The surface this nanobody covers is a helical face of the ribosome-associated translation inhibitor RaiA from Candidatus Uhrbacteria. It is rich in charged side chains, with a few aromatic and aliphatic ones among them.

Target sequence: MNILSTLATHMEMTEAIKNYVQEKLMSLEKFTERYSTCEVSAEVGKTSEHHQKGKIFRAEFMMTIPGVTLRAEAVEEDLYAAIDAAKDDLKRQLIEHKERLDERKG

Starting nanobody: QVQLVESGGGLVQAGGSLRLSCAASRSVSNIIDMGWYRQAPGKQRELVADISRSGSTYYADSVKGRFTIARDNAKNTAYLQMNSLKPEDTAVYYCNADLGRGGAGDLWGQGTQVTVSS

A model of the two together, with the target as the first chain:
């Protein structure tokens, strides 16, 4: 897995946020080992500079593996919760993609 | 903090069954993933099965069709039903949970021994 970039929108990128994103993406590496290439870009932050109450934090992961690009996105009341939810969504898509490939083989 | 407690390991004859349980020591609302790993003597720890908060499951090819993972989100508990056990399944089985930011990342159980005799 190659993490190409991690960007922040409408907030400052901190080392804590960067490390958390990397930790959650690396937790998916075991599901990507079968692919010859795996490139991931991340974007995290607030949905607007005029932040309001509620679900104002967003995380997005874009993963490119052979033959497909997977896009996971979540919006939550807390940035780390958004990262967790987006990672869980990306994991689900990876598992579903593997199942589709296995069905084609047999 | 939160601890994982495994149970259900033991000695069983080949072809037999065991059910492992893994429970969080207290109620936690933010367990994202739960899974089972195993480590045989002299080998690296390997992923056996994993289940997401939404119920999506993953199985290693070596156990697919024989093992079933399930979770009870209300009890913060994961179960691994192991059927048609083989001597090759002999290992220490570890529970793992991915806790969100509030749970300080990954937790590991102490492990439970599973021994399958021929």
């Amino acid at each position: 897995m190659n993490i190409l970039s991690t960007l922040a929108t409408h907030m400052e990128m901190t080392e804590a946020i960067k490390n958390y994103v990397q930790e959650k993406l690396m937790s998916l590496e075991k599901f990507t080992e079968r692919y010859s290439t795996c490139e991931v870009s991340a974007e995290v932050g607030k949905t607007s500079e005029h932040h309001q109450k509620g679900k104002i934090f967003r995380a997005e992961f874009m993963m490119t593996i052979p033959g497909v690009t997977l896009r996971a996105e979540a919006v939550e009341e807390d940035l780390y919760a958004a990262i967790d939810a987006a990672k869980d969504d990306l994991k689900r898509q990876l598992i579903e993609h593997k199942e589709r490939l296995d069905e084609r083989k047999g | 903090q939160v601890q994982l407690v495994e149970s259900g390991g033991g000695l069983v004859q080949a072809g037999g069954s065991l059910r492992l349980s893994c429970a969080a020591s207290r109620s936690v609302s933010n367990i994202i993933d739960m899974g089972w790993y195993r480590q045989a003597p002299g080998k690296q720890r390997e992923l056996v099965a994993d289940i997401s908060r939404s119920g999506s499951t993953y199985y290693a090819d070596s156990v697919k069709g024989r093992f079933t993972i399930a979770r009870d989100n209300a009890k913060n508990t994961a179960y691994l039903q192991m059927n048609s056990l083989k001597p090759e399944d002999t290992a220490v089985y570890y529970c793992n949970a991915d806790l969100g930011r509030g749970g300080a990342g990954d937790l590991w159980g102490q492990g439970t021994q599973v021994t399958v005799s021929s």

One helical stretch of the target presents Y20, E23, K24, S27, K30 and F31. Another presents Y80, D84, K87, D88, K91, R92, I95, K98, E99 and D102. Numbering runs sequentially along each chain and follows no antibody scheme.

Every structure and every effect on binding here comes from computation, not from experiment. Each trial makes one or two swaps in the incumbent, the best design so far. The first incumbent is the starting nanobody, which cannot be placed on the target with confidence.

## Trial 1: position 33

The swap is D to K at position 33, in the binder's CDR1, reversing the charge of a residue whose partners are unknown. Predicted binding is weaker, and D33 stays. The variant has no reliable placement either, so contacts cannot explain the loss.

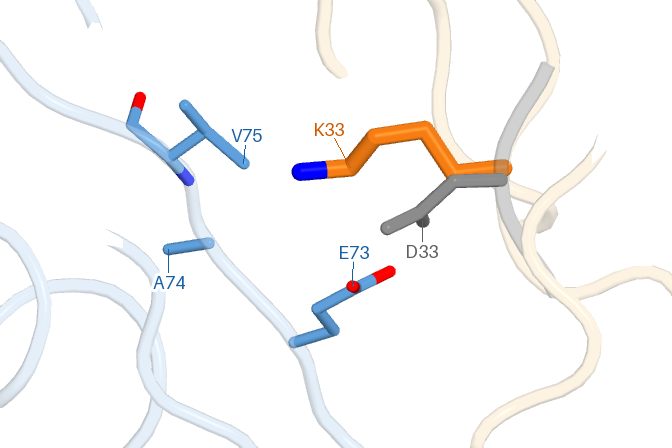
An overlay shows D to K at position 33 with target E73, A74 and V75, the old side chain in gray, the new in orange and target residues in blue. These views use one predicted model apiece and draw its polar contacts as dashes; a bond that most other predictions lack is treated as absent in the text.

## Trial 2: position 33

Next comes D to M at position 33, giving the same unplaced residue a flexible, nonpolar side chain. This variant ranks worse and is dropped. Its position on the target remains too uncertain to interpret.

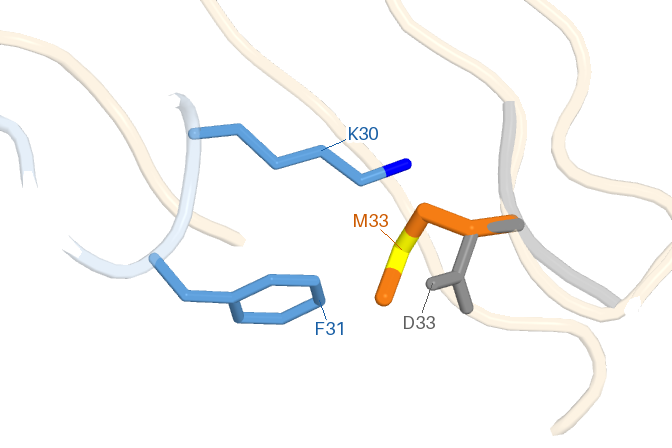
D to M at position 33 is overlaid beside target K30 and F31.

## Trial 3: positions 52 and 53

Two CDR2 swaps come together, S to R at position 52 and R to G at position 53, neither at a residue with known contacts. The pair is computed to be unfavorable, leaving the starting design in place. No trustworthy pose emerges, and the two effects cannot be separated.

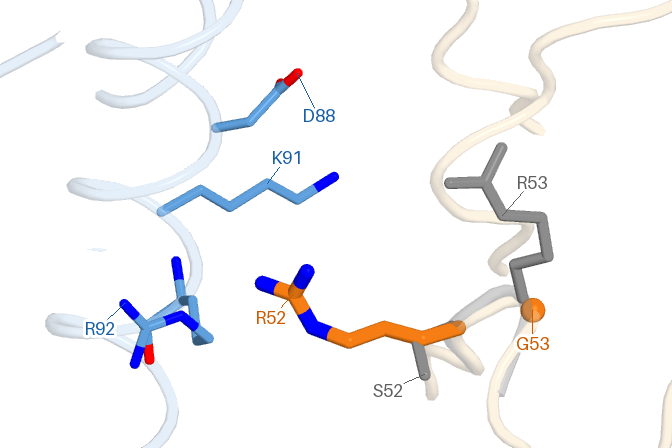
An overlay shows S to R at position 52 and R to G at position 53 with target D88, K91 and R92.

## Trial 4: position 56

S to T at position 56 adds a methyl group to a CDR2 residue whose surroundings are still undefined. Predicted binding is improved, and the variant becomes the incumbent. The complex can now be modelled with confidence, yet T56 makes no consistent contact with the target. The benefit may be indirect, perhaps through the shape of the loop.

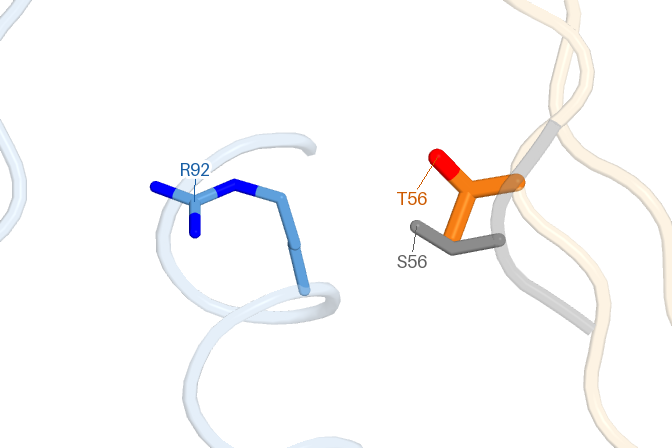
S to T at position 56 appears with target R92.

## Trial 5: position 52

The swap is S to K at position 52, where the incumbent's serine just brushes target D88 and K91. Predicted binding is much weaker, so S52 is kept. The variant loses its well-defined pose. Although lysine could pair with target D88, it is probably too long here, and it would bring a positive charge toward target K91.

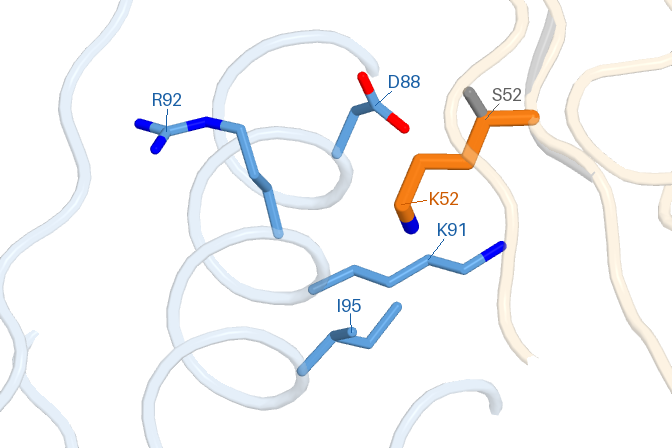
S to K at position 52 is overlaid among target D88, K91, R92 and I95.

## Trial 6: position 33

This trial makes D to Y at position 33. In the incumbent, D33 forms salt bridges with target K87 and K91, while lying close to the like charge of target D88. The variant ranks far worse and is discarded. It has no dependable pose, plausibly because a bulky, neutral ring cannot replace an acid shared by two lysines.

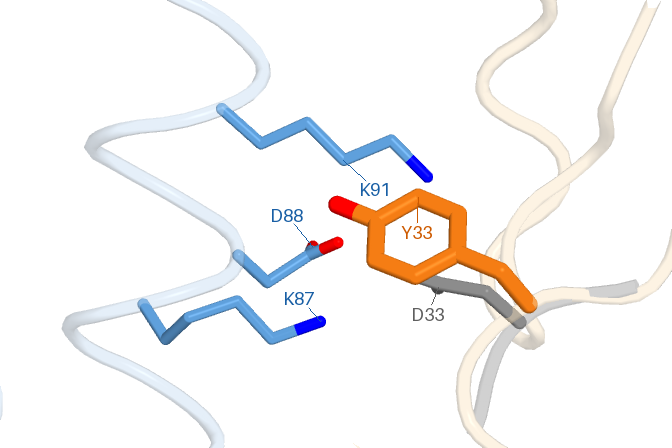
An overlay shows D to Y at position 33 with target K87, D88 and K91.

## Trial 7: position 58

Y to S at position 58 shrinks a CDR2 residue that rests against target F31, I95 and K98. Predicted binding is sharply reduced, and Y58 stays. The binder's placement becomes uncertain. The likely reason is that the ring covers a nonpolar patch, including the hydrocarbon part of the lysine, which serine is too small and polar to bury.

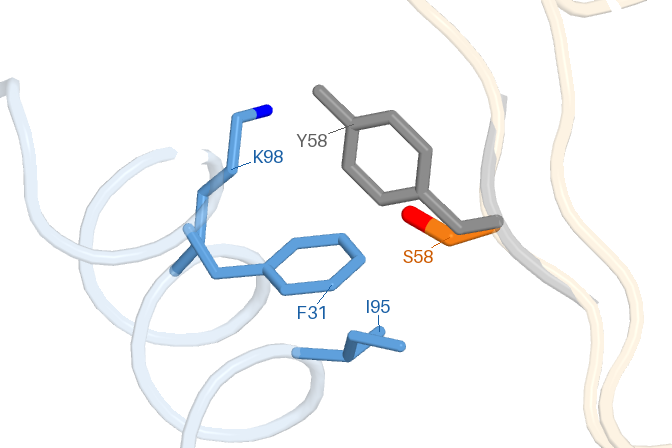
Y to S at position 58 is overlaid next to target F31, I95 and K98.

## Trial 8: position 33

D to L at position 33 puts a branched hydrocarbon in place of the acid that bridges target K87 and K91. The swap is computed to be highly unfavorable and is not kept. No reliable pose remains. Leucine is much closer to aspartate in size than tyrosine is, which suggests that the missing charge matters beyond any added bulk.

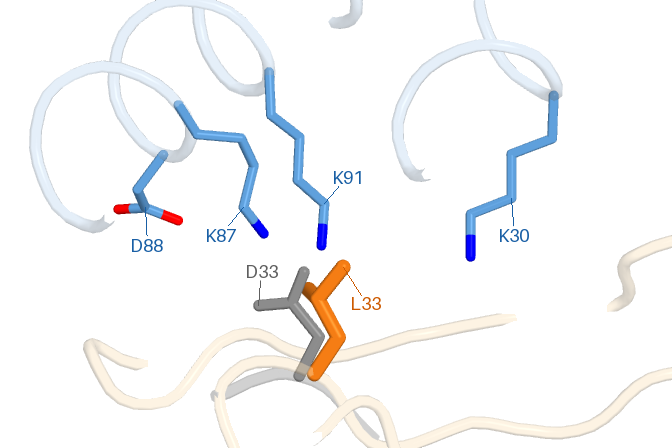
An overlay shows D to L at position 33 with target K30, K87, D88 and K91.

## Trial 9: positions 32 and 33

CDR1 receives I to T at position 32 and D to N at position 33. Binder I32 lies against target D84, and D33 pairs with target K87 and K91. Predicted binding is far weaker, so the incumbent stands. The variant cannot be placed reliably. Asparagine keeps aspartate's shape without its charge, so the result fits a need for the acid, although T32 may share the blame.

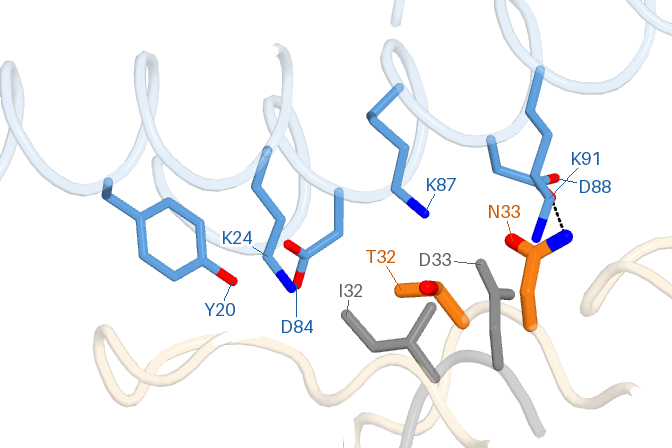
I to T at position 32 and D to N at position 33 appear with target Y20, K24, D84, K87, D88 and K91.

## Trial 10: position 57

T to I at position 57 alters a CDR2 residue that only grazes target I95. The variant ranks better, and I57 is carried forward. Isoleucine makes the same marginal contact, so the contacts do not account for the gain.

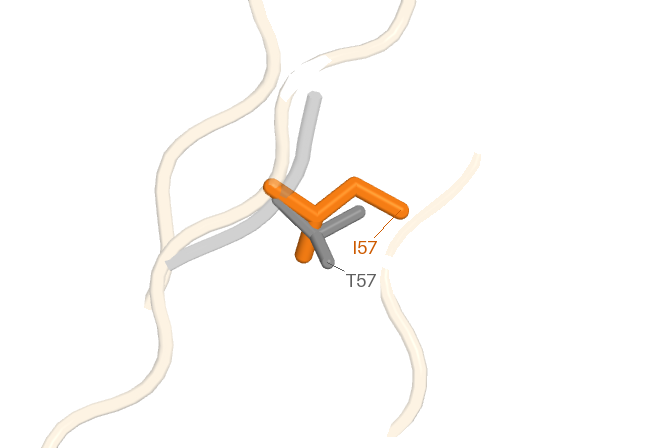
T to I at position 57 is shown with no target residue near enough to draw.

## Trial 11: position 104

In CDR3, A to T at position 104 enlarges a residue in faint contact with target E23. Predicted binding is much stronger, making this the new incumbent.

T104 itself still hardly reaches E23, but contacts shift elsewhere. Backbone hydrogen bonds appear between binder R101 and target D84, and between binder G102 and target Y20. Meanwhile, R101 gives up a salt bridge with target D78 and packing against target Y80, and binder I32 no longer rests on target D84. Threonine may favor a loop shape whose new hydrogen bonds outweigh those losses.

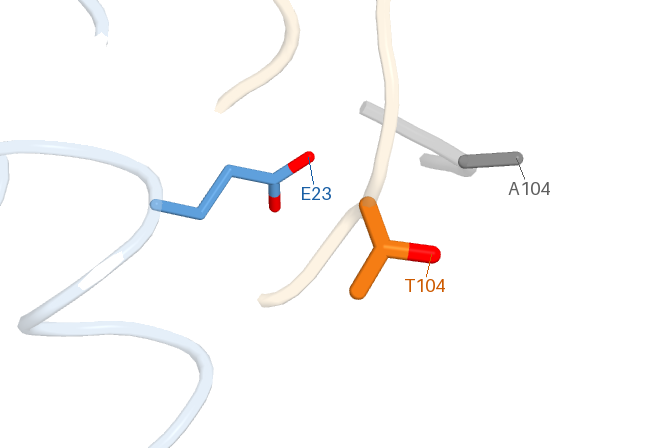
A to T at position 104 appears beside target E23.

## Trial 12: position 57

I to T at position 57 restores the original residue where isoleucine skims target I95. Predicted binding is essentially unchanged, and the incumbent keeps I57. Threonine touches I95 just as lightly. The earlier advantage of isoleucine is not evident with T104 present, so it may depend on the rest of the binder.

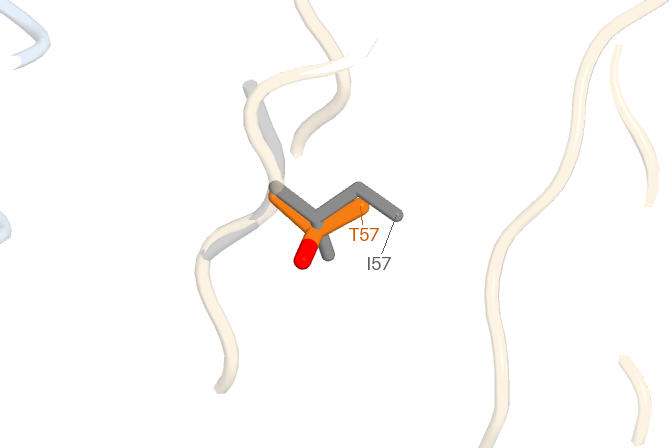
I to T at position 57 is shown without target residues, none being within drawing range.

## Trial 13: positions 51 and 54

The CDR2 swaps are I to Y at position 51 and S to R at position 54. Binder I51 has minimal contact with target K91, while S54 hydrogen-bonds to target D88. The pair ranks far worse and is rejected.

Y51 finds no lasting partner on the target. R54 leans on D88 without the hydrogen bond and sits near positively charged target R92, while binder G102 loses its backbone bond to target Y20. Repulsion and lost hydrogen bonds are plausible causes, but neither swap is tested alone.

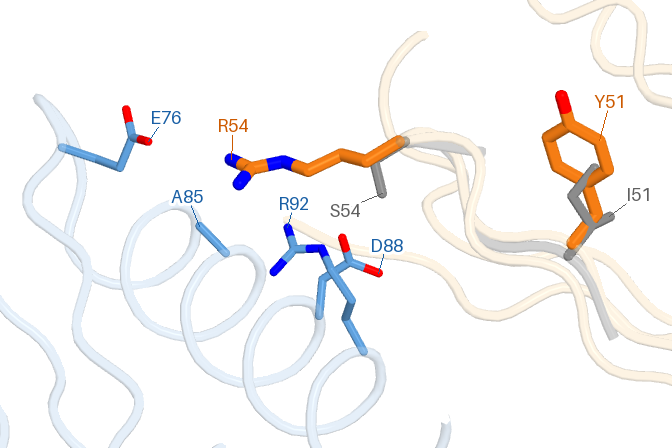
I to Y at position 51 and S to R at position 54 appear with target E76, A85, D88 and R92.

## Trial 14: positions 56 and 98

T to S at position 56 is combined with D to E at position 98, in CDR3. Binder T56 now lies against target R92, and D98 forms salt bridges with target K24 and K87. The combination is computed to be favorable, and both swaps enter the incumbent.

E98 keeps both bridges and adds a hydrogen bond to target S27, while S56 only brushes target R92 and I95. Elsewhere, binder S52 settles against target K91, and binder D106 comes near the like charge of target E23. Glutamate's longer reach may explain the gain, though the trial does not isolate it.

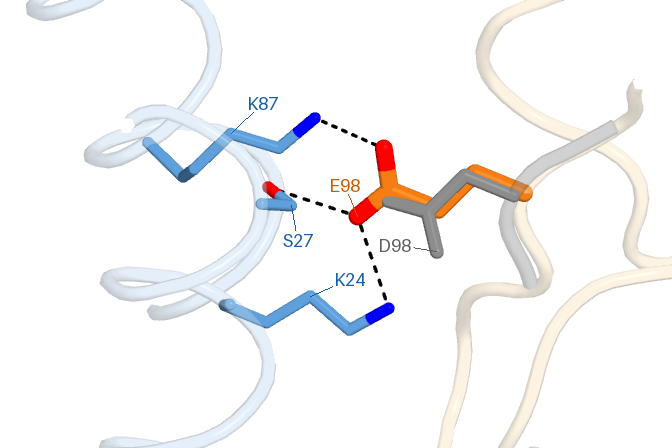
D to E at position 98 appears with target K24, S27 and K87.

## Trial 15: position 33

D to W at position 33 places a large aromatic group where aspartate bridges target K87 and K91, close to target D88. Predicted binding is reduced, and D33 remains.

W33 hydrogen-bonds to D88 and packs against D88 and K91, and binder I32 regains its contact with target D84. However, both salt bridges from position 33 disappear. Binder D50 also loses its bridge to target K30 and its packing against target F31, and binder S52 loses a hydrogen bond to target D88. The added contacts apparently cannot repay these losses.

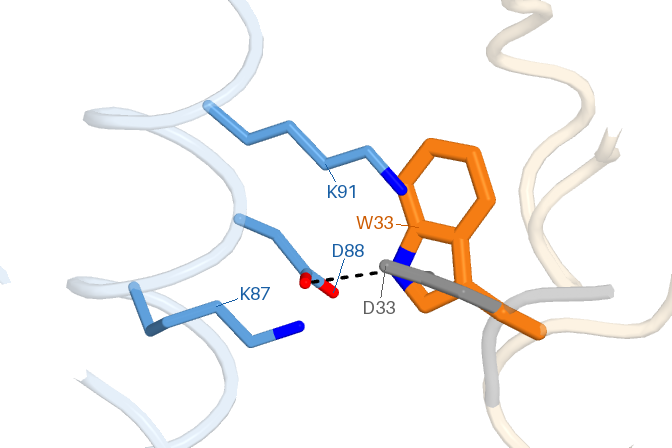
D to W at position 33 appears with target K87, D88 and K91.

## Trial 16: positions 98 and 100

CDR3 receives E to L at position 98 and G to T at position 100. Binder E98 engages target K24, S27 and K87, whereas G100 lightly touches target Y20 and D84. Predicted binding is greatly reduced, and neither swap is kept. The pose is no longer reliable. Leucine cannot make glutamate's salt bridges, and threonine may restrict a loop that needs glycine's flexibility; either or both could be responsible.

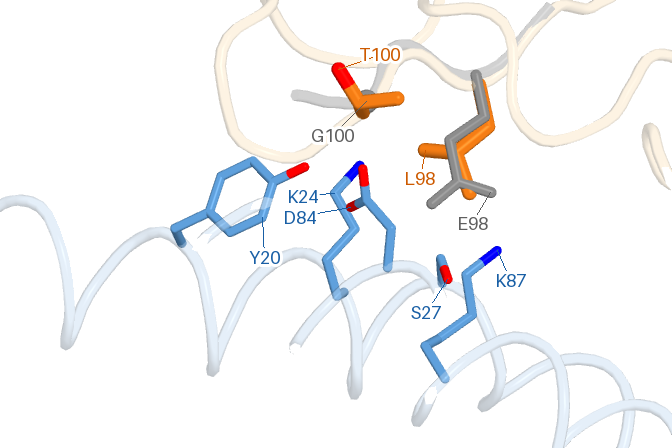
An overlay shows E to L at position 98 and G to T at position 100 with target Y20, K24, S27, D84 and K87.

## The best design

The incumbent from trial 14 is the best overall, with a confidently modelled interface and much stronger predicted binding than the start. It carries T to I at position 57, D to E at position 98 and A to T at position 104. Position 56 has returned to serine.

Final nanobody: QVQLVESGGGLVQAGGSLRLSCAASRSVSNIIDMGWYRQAPGKQRELVADISRSGSIYYADSVKGRFTIARDNAKNTAYLQMNSLKPEDTAVYYCNAELGRGGTGDLWGQGTQVTVSS

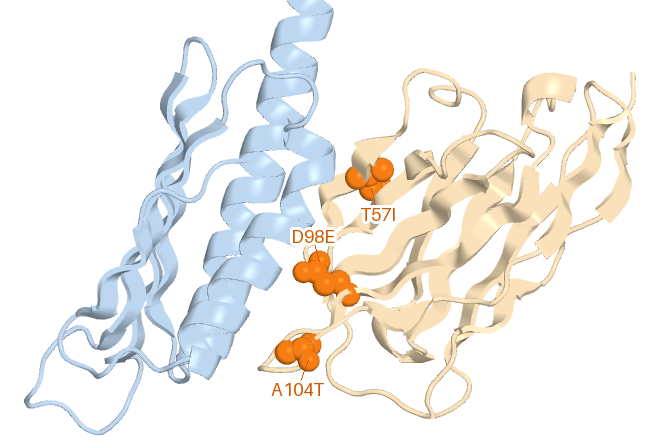
The whole final complex shows the target in pale blue and the binder in pale orange, with side chains that differ from the start as orange spheres.

## What this target wants

The predictions favor acidic side chains facing the target's lysines. Binder D33 pairs with target K87 and K91, and binder E98 with target K24 and K87. Every variant that replaces D33 ranks worse, despite the nearby negative charge of target D88. In the model, binder D50 also bridges target K30 and K91, and framework D61 reaches target K98, though no trial tests either.

The patch formed by target F31, I95 and K98 favors a large side chain such as the aromatic Y58. Nearby, untested framework residues add contacts: L47 rests on target K30 and F31, and Y37 hydrogen-bonds to K30. Small polar residues suit binder positions 52 and 54, where serines hydrogen-bond to target D88.

In CDR3, the predictions favor T104, which packs against target E23 in the final model and may help shape the loop. Binder L99, R101, G102 and G105 between them make backbone hydrogen bonds to target Y20, E23, K24 and D84.

The predictions argue against neutralizing or reversing the charge at binder position 33 and against cutting Y58 down to serine. They also disfavor long, positive side chains at 52 and 54 and a nonpolar residue at 98, although the evidence for 54 and 98 comes only from paired swaps.